Student: The target is the phage gp6-like head-tail connector protein.

Target sequence: MMLEQVKKYLRIDESEDDDFLALLINAAKLDLKDSGVSEPKEKDERYDLAVMLYCALHYENRDPSLKIDKLNFAYQSLILKLKRYGDVDESSTF

Starting minibinder: MSKRAAFFIRLIISAADALLGEDTSDDGIDAYFDEFERWAESEGEDADEEIVRELKNIVKRVARD

Folding the sequences together gives this model.
Amino acid sequence: MMLEQVKKYLRIDESEDDDFLALLINAAKLDLKDSGVSEPKEKDERYDLAVMLYCALHYENRDPSLKIDKLNFAYQSLILKLKRYGDVDESSTF
Amino acid sequence: MSKRAAFFIRLIISAADALLGEDTSDDGIDAYFDEFERWAESEGEDADEEIVRELKNIVKRVARD
Repeated sequence: MMLEQVKKYLRIDESEDDDFLALLINAAKLDLKDSGVSEPKEKDERYDLAVMLYCALHYENRDPSLKIDKLNFAYQSLILKLKRYGDVDESSTF
Repeated sequence: MSKRAAFFIRLIISAADALLGEDTSDDGIDAYFDEFERWAESEGEDADEEIVRELKNIVKRVARD
């Protein structure tokens, strides 16, 4: 389950933030769906990484010295990769 | 920004660097996490070797797909 993985990387043992973290994960899934990436039926590490990138972009990041542009570039790069593996539209790619 | 958030964001930035990088060798991907590990050491943070290793392996599989 994605929530437990996010909590592990945040090193959170308690459940106080579970509702907020679940909301972020849900927001990531909706954003991915809007971008053309449906949630896979089976575990897909590329999808999981995309959710993690989204969470890092939106979790308490108020330090302007951090290079968050890389998070966004990697997120967009994973979206393109996931679209190529899941749903390729050959008719529009000239 | 909390220490928890800084740990998470910096760890995931390292993964982002590795995903965007051209060098997909084991050593190349490991090198993207070197800055994170140095930062963790300088802050007195336990980098949690298991978490870092797990994420490195995921990135290696994804970057080579």

Tutor: All the structures and outcomes we discuss are computed predictions about the interface, not measurements.

Student: What does F8Y do in the binder's first helix?

Tutor: The modelled interaction gets weaker. Phe8 nestles among the target's Tyr9, Leu10, Met52, Cys55, Ala56 and Tyr59. Tyrosine keeps only Tyr9 and Leu10 and hydrogen-bonds to target Arg11, suggesting that its hydroxyl suits this greasy pocket poorly.

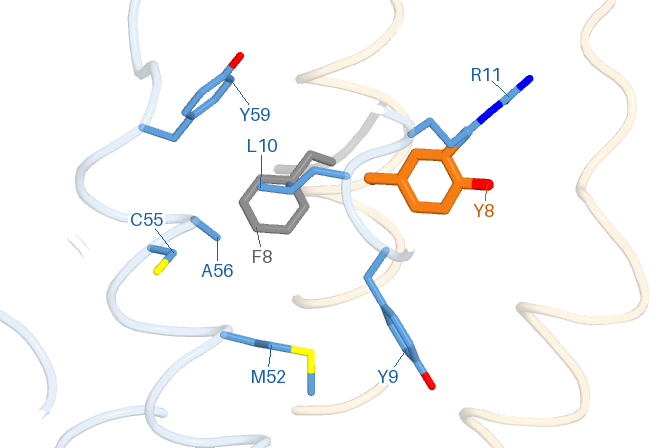
F8Y near target Tyr9, Arg11 and Met52, with the old side chain gray, the new orange and target residues blue. In every panel, a dashed line is a polar contact in that particular model; the description keeps to bonds found in a majority of the models.

Student: And R10F in helix 1 with I51Y in helix 3?

Tutor: They are expected to hurt badly. Arg10 originally touches target Leu66, and Ile51 target Lys8 and Tyr9. The mutant cannot be placed reliably, so contacts offer no explanation.

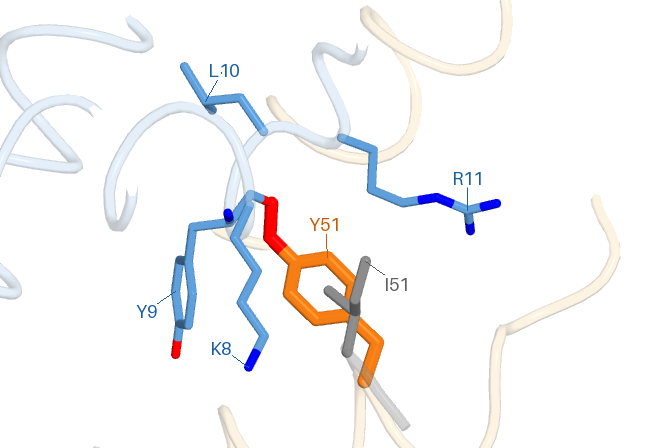
I51Y near target Lys8 and Tyr9.

Student: How about M1P, I9V and I58R?

Tutor: Together they weaken the modelled interaction. Arg58 adds salt bridges to target Glu45 and Asp48, but Pro1 loses methionine's contacts with target Asp63 and Leu66, and Val9 trades target Asn61 for Ala56 and Leu71. No mutation can be blamed alone.

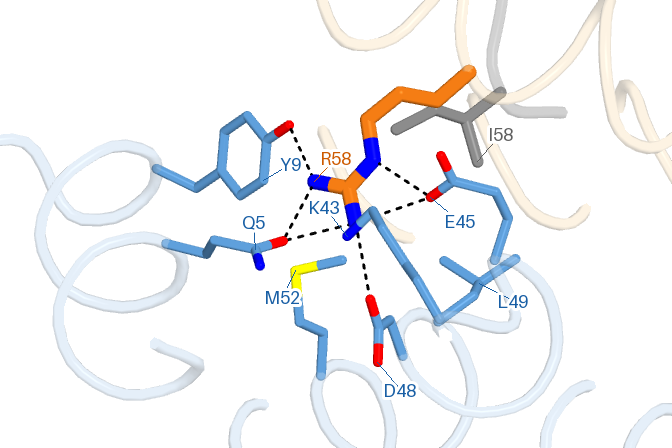
I58R near target Glu45 and Asp48.

Student: What about D65Q, at the binder's C-terminus?

Tutor: It is expected to help, and this becomes the template, the design that further mutations build on. Aspartate contacts target Tyr85, whereas glutamine hydrogen-bonds to target Arg46, perhaps thanks to its longer reach.

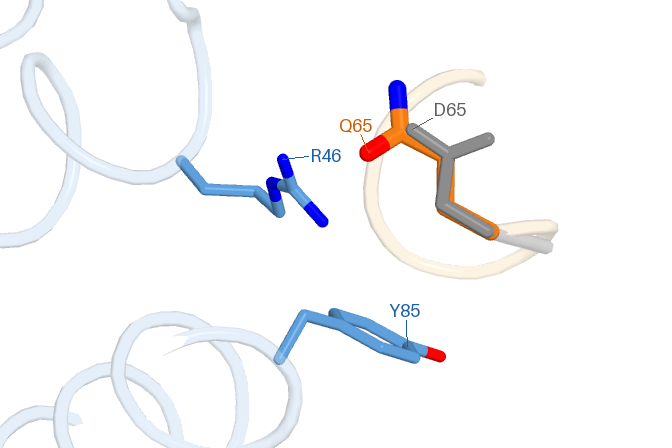
D65Q near target Arg46 and Tyr85.

Student: How does I13N fare in helix 1?

Tutor: The modelled interaction is weaker than the template's. Ile13 rests against target Leu71, while asparagine meets Lys67 instead. Binder Ile12 also loses Leu71, so reduced hydrophobic contact is a likely cause.

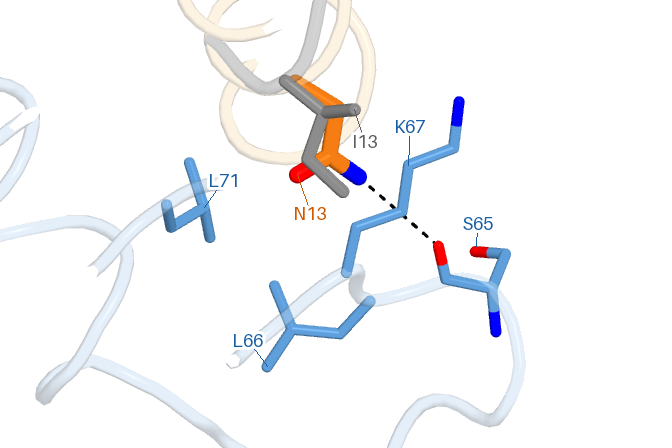
I13N near target Lys67 and Leu71.

Student: And E54W in helix 3?

Tutor: That is expected to hurt greatly. Glu54 forms a salt bridge with target Lys8 and a hydrogen bond with Tyr9. Tryptophan lies against target Gln5 and Met52, apparently a poor exchange for those polar links.

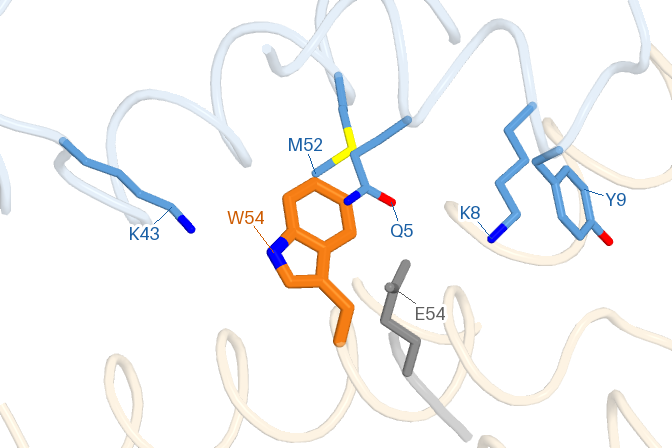
E54W near target Gln5, Lys8, Tyr9 and Met52.

Student: What happens with I13V?

Tutor: The modelled interaction is essentially unchanged, and the template keeps isoleucine. Valine still reaches target Leu71, which suggests that being nonpolar matters more here than one extra carbon.

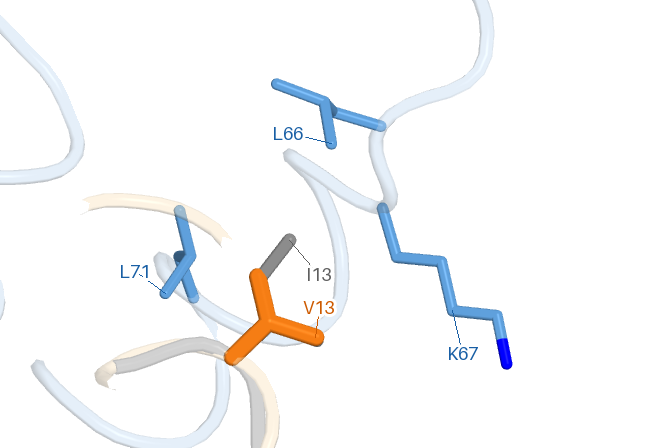
I13V near target Leu71.

Student: What do I9Q, I12M and D17E do along helix 1?

Tutor: They strengthen the modelled interaction and enter the template. Gln9 retains target Leu66 and adds a hydrogen bond to the Ala56 backbone. Flexible Met12 keeps target Met52, Leu53 and Ala56, swapping Leu71 for Tyr9. The longer Glu17 moves its salt bridge from target Lys70 to Lys67. The credit belongs to the set.

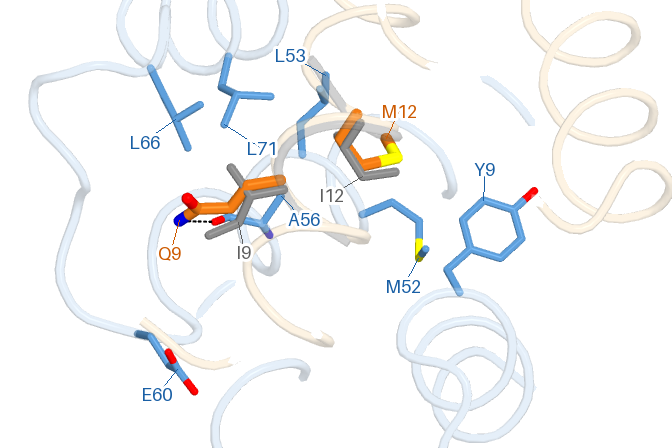
I12M and I9Q near target Tyr9, Met52, Ala56 and Leu66.

Student: And A5K in helix 1 with R61E in helix 3?

Tutor: The modelled interaction gets much weaker. Lys5 stays against target Tyr59 and gains a salt bridge to Glu60, but Glu61 gives up arginine's bridge to target Glu45. Putting two acids near each other may contribute.

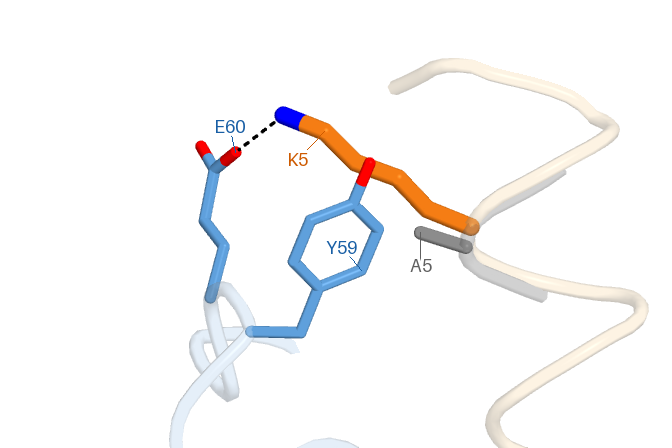
A5K near target Tyr59 and Glu60.

Student: What comes of M1S at the N-terminus with I51L?

Tutor: The pair is expected to help, and both join the template. The contacts don't show why: Ser1 lets go of target Asp63 and Leu66, while Leu51 touches target Lys8 and Tyr9 just as isoleucine does.

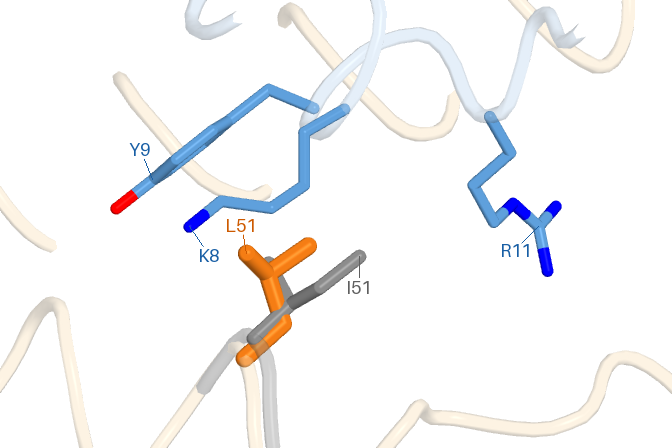
I51L near target Lys8 and Tyr9.

Student: How about L11R in helix 1?

Tutor: It weakens the modelled interaction. Leucine leans on target Tyr9, whereas arginine only grazes target Leu10 and Arg11. A positive charge beside the target's own arginine is probably a poor substitute for that nonpolar contact.

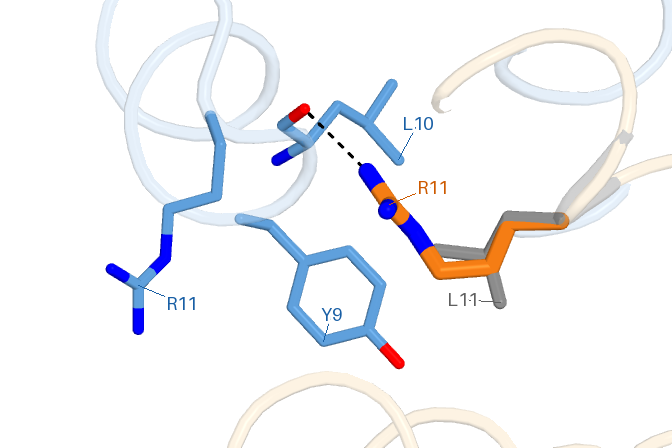
L11R near target Tyr9, Leu10 and Arg11.

Student: And L51Y with L55S, both in helix 3?

Tutor: These are expected to hurt considerably. Both leucines sit against target Tyr9. Tyr51 keeps that contact but loses target Lys8, and Ser55 offers Tyr9 a hydrogen bond instead. The ring may prefer aliphatic neighbours.

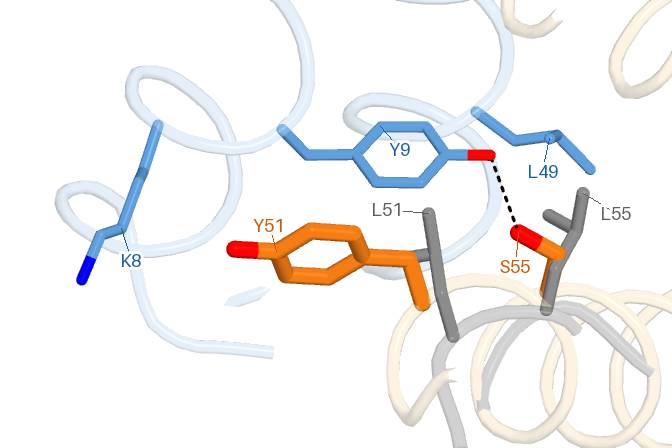
L51Y and L55S near target Lys8 and Tyr9.

Student: What does F8V do?

Tutor: The modelled interaction weakens. Valine reaches target Leu10 and Ala56 but misses Tyr9, Met52 and Cys55. Taken with the tyrosine trial, this suggests that the pocket needs a side chain both large and nonpolar.

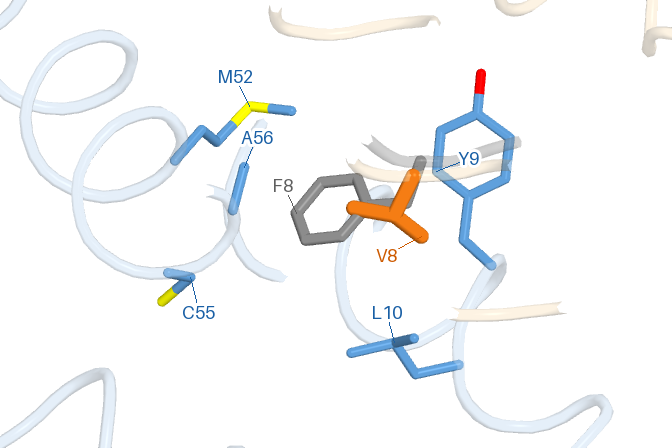
F8V near target Leu10, Met52, Cys55 and Ala56.

Student: What about F7L and M12F in helix 1?

Tutor: They are expected to hurt. Leu7 exchanges phenylalanine's contact with target Arg11 for a backbone hydrogen bond to Tyr9, while Phe12 loses methionine's contact with that tyrosine. Salt bridges to target Lys8 and Arg11 also disappear, so the cost may be spread out.

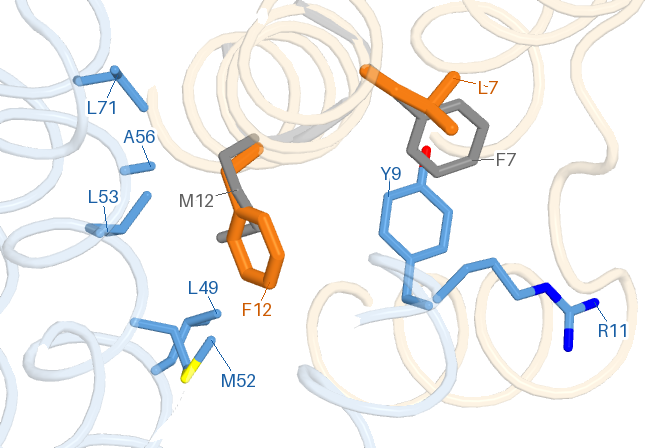
M12F and F7L near target Tyr9, Arg11 and Met52.

Student: And A5I, M12Y and L51V together?

Tutor: The modelled interaction becomes far weaker. Ile5 and Val51 keep their predecessors' partners, while Tyr12 shifts from target Ala56 to Leu49. Binder Phe8 and Leu11 both lose target Tyr9, possibly because bulkier neighbours displace helix 1.

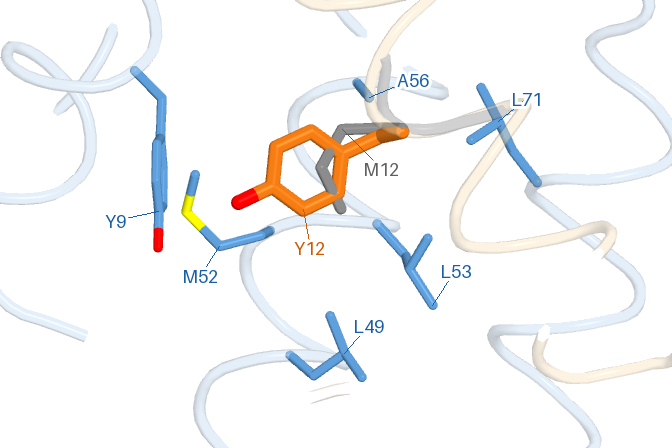
M12Y near target Tyr9, Leu49 and Ala56.

Student: How does V62I fare, late in helix 3?

Tutor: It is expected to make little difference, so valine stays. Isoleucine keeps target Arg46 and Leu49 and swaps Glu45 for Lys81, apparently an even trade.

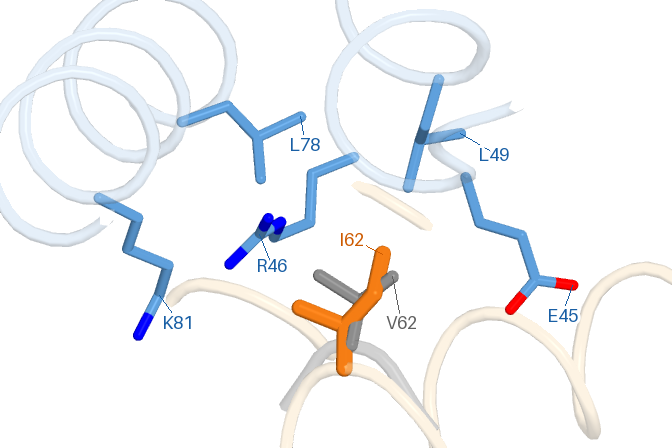
V62I near target Arg46, Leu49 and Lys81.

Student: What if F8Y comes with L20A and E45R?

Tutor: A much weaker modelled interaction results. Tyr8 hydrogen-bonds to the target's Met52 backbone but loses Tyr9. In helix 1, Ala20 keeps only Phe73 of leucine's target partners, losing Lys70 and Ala74. Reversing the charge of the binder's loop residue Glu45 removes its salt bridge to target Arg11. Each could contribute.

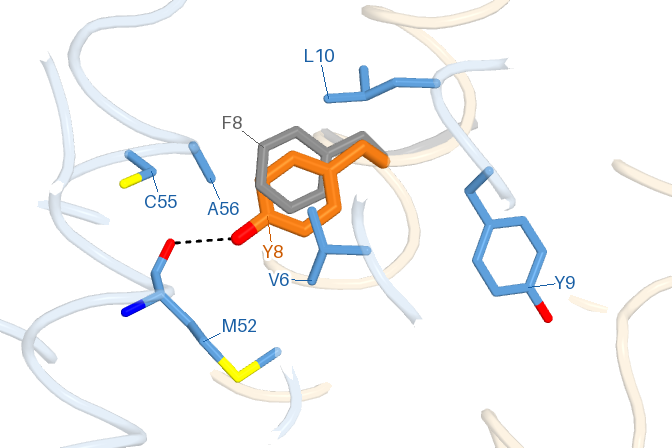
F8Y near target Tyr9, Leu10 and Met52.

Student: And L20E, E45Y and V62W?

Tutor: This combination is expected to hurt severely. Glu20 hydrogen-bonds to target Ser77 but brings a charge against Phe73 and Ala74. Tyr45 forfeits the bridge to target Arg11, and Trp62 touches only target Arg46, losing Glu45 and Leu49. Their separate effects are unknown.

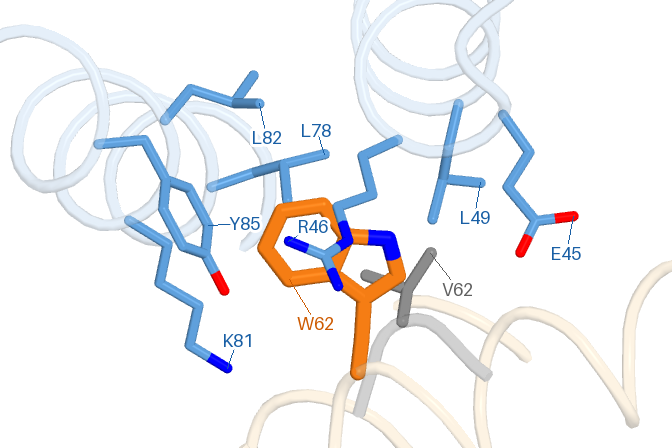
V62W near target Glu45, Arg46 and Leu49.

Student: What about I13A, L51D and I58F?

Tutor: The modelled interaction weakens sharply. Phe58 extends beyond target Glu45 to Asp48, Leu49 and Met52, but Ala13 loses target Leu66 and Lys67, and Asp51 hardly meets target Lys8 and Tyr9. Those losses plausibly outweigh any gain.

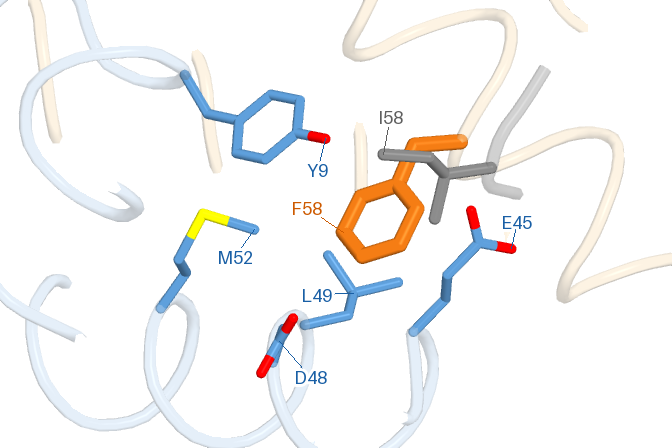
I58F near target Glu45, Asp48, Leu49 and Met52.

Student: Which design is best overall?

Tutor: The template carrying M1S, I9Q, I12M, D17E, I51L and D65Q. Its modelled interaction is far stronger than the starting design's, and its interface is predicted with confidence.

Its sequence: SSKRAAFFQRLMISAAEALLGEDTSDDGIDAYFDEFERWAESEGEDADEELVRELKNIVKRVARQ

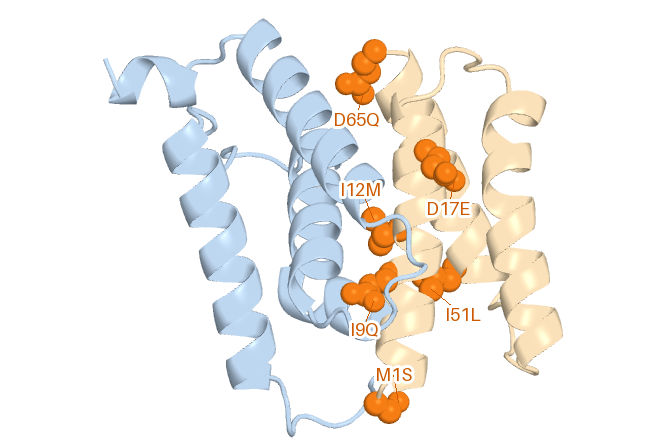
The final complex, with the target pale blue, the binder pale orange and the changed side chains as orange spheres.

Student: So what does this target want from a binder?

Tutor: The predictions favor a nonpolar face on helix 1. Phe8 fills the pocket around target Leu10, Met52 and Ala56, Leu11 meets target Tyr9, and isoleucine or valine at position 13 covers target Leu71. Met12 and Leu20 extend that face, and Leu51 and Leu55 reach target Tyr9 from helix 3, though the evidence for these four comes from combined mutations.

Around that core, they favor matched polar partners: Glu54 for target Lys8 and Gln65 for target Arg46. With less certainty, they also favor binder Glu45 for target Arg11, Arg61 for target Glu45, Glu17 for target Lys67 and Gln9 for the target's Ala56 backbone.

They argue against shrinking Phe8 or giving it a hydroxyl, putting polar residues at binder positions 11 or 13, and replacing the salt-bridging residues with bulky or oppositely charged ones. Aromatics at binder positions 12 and 51 appear only in combinations expected to hurt.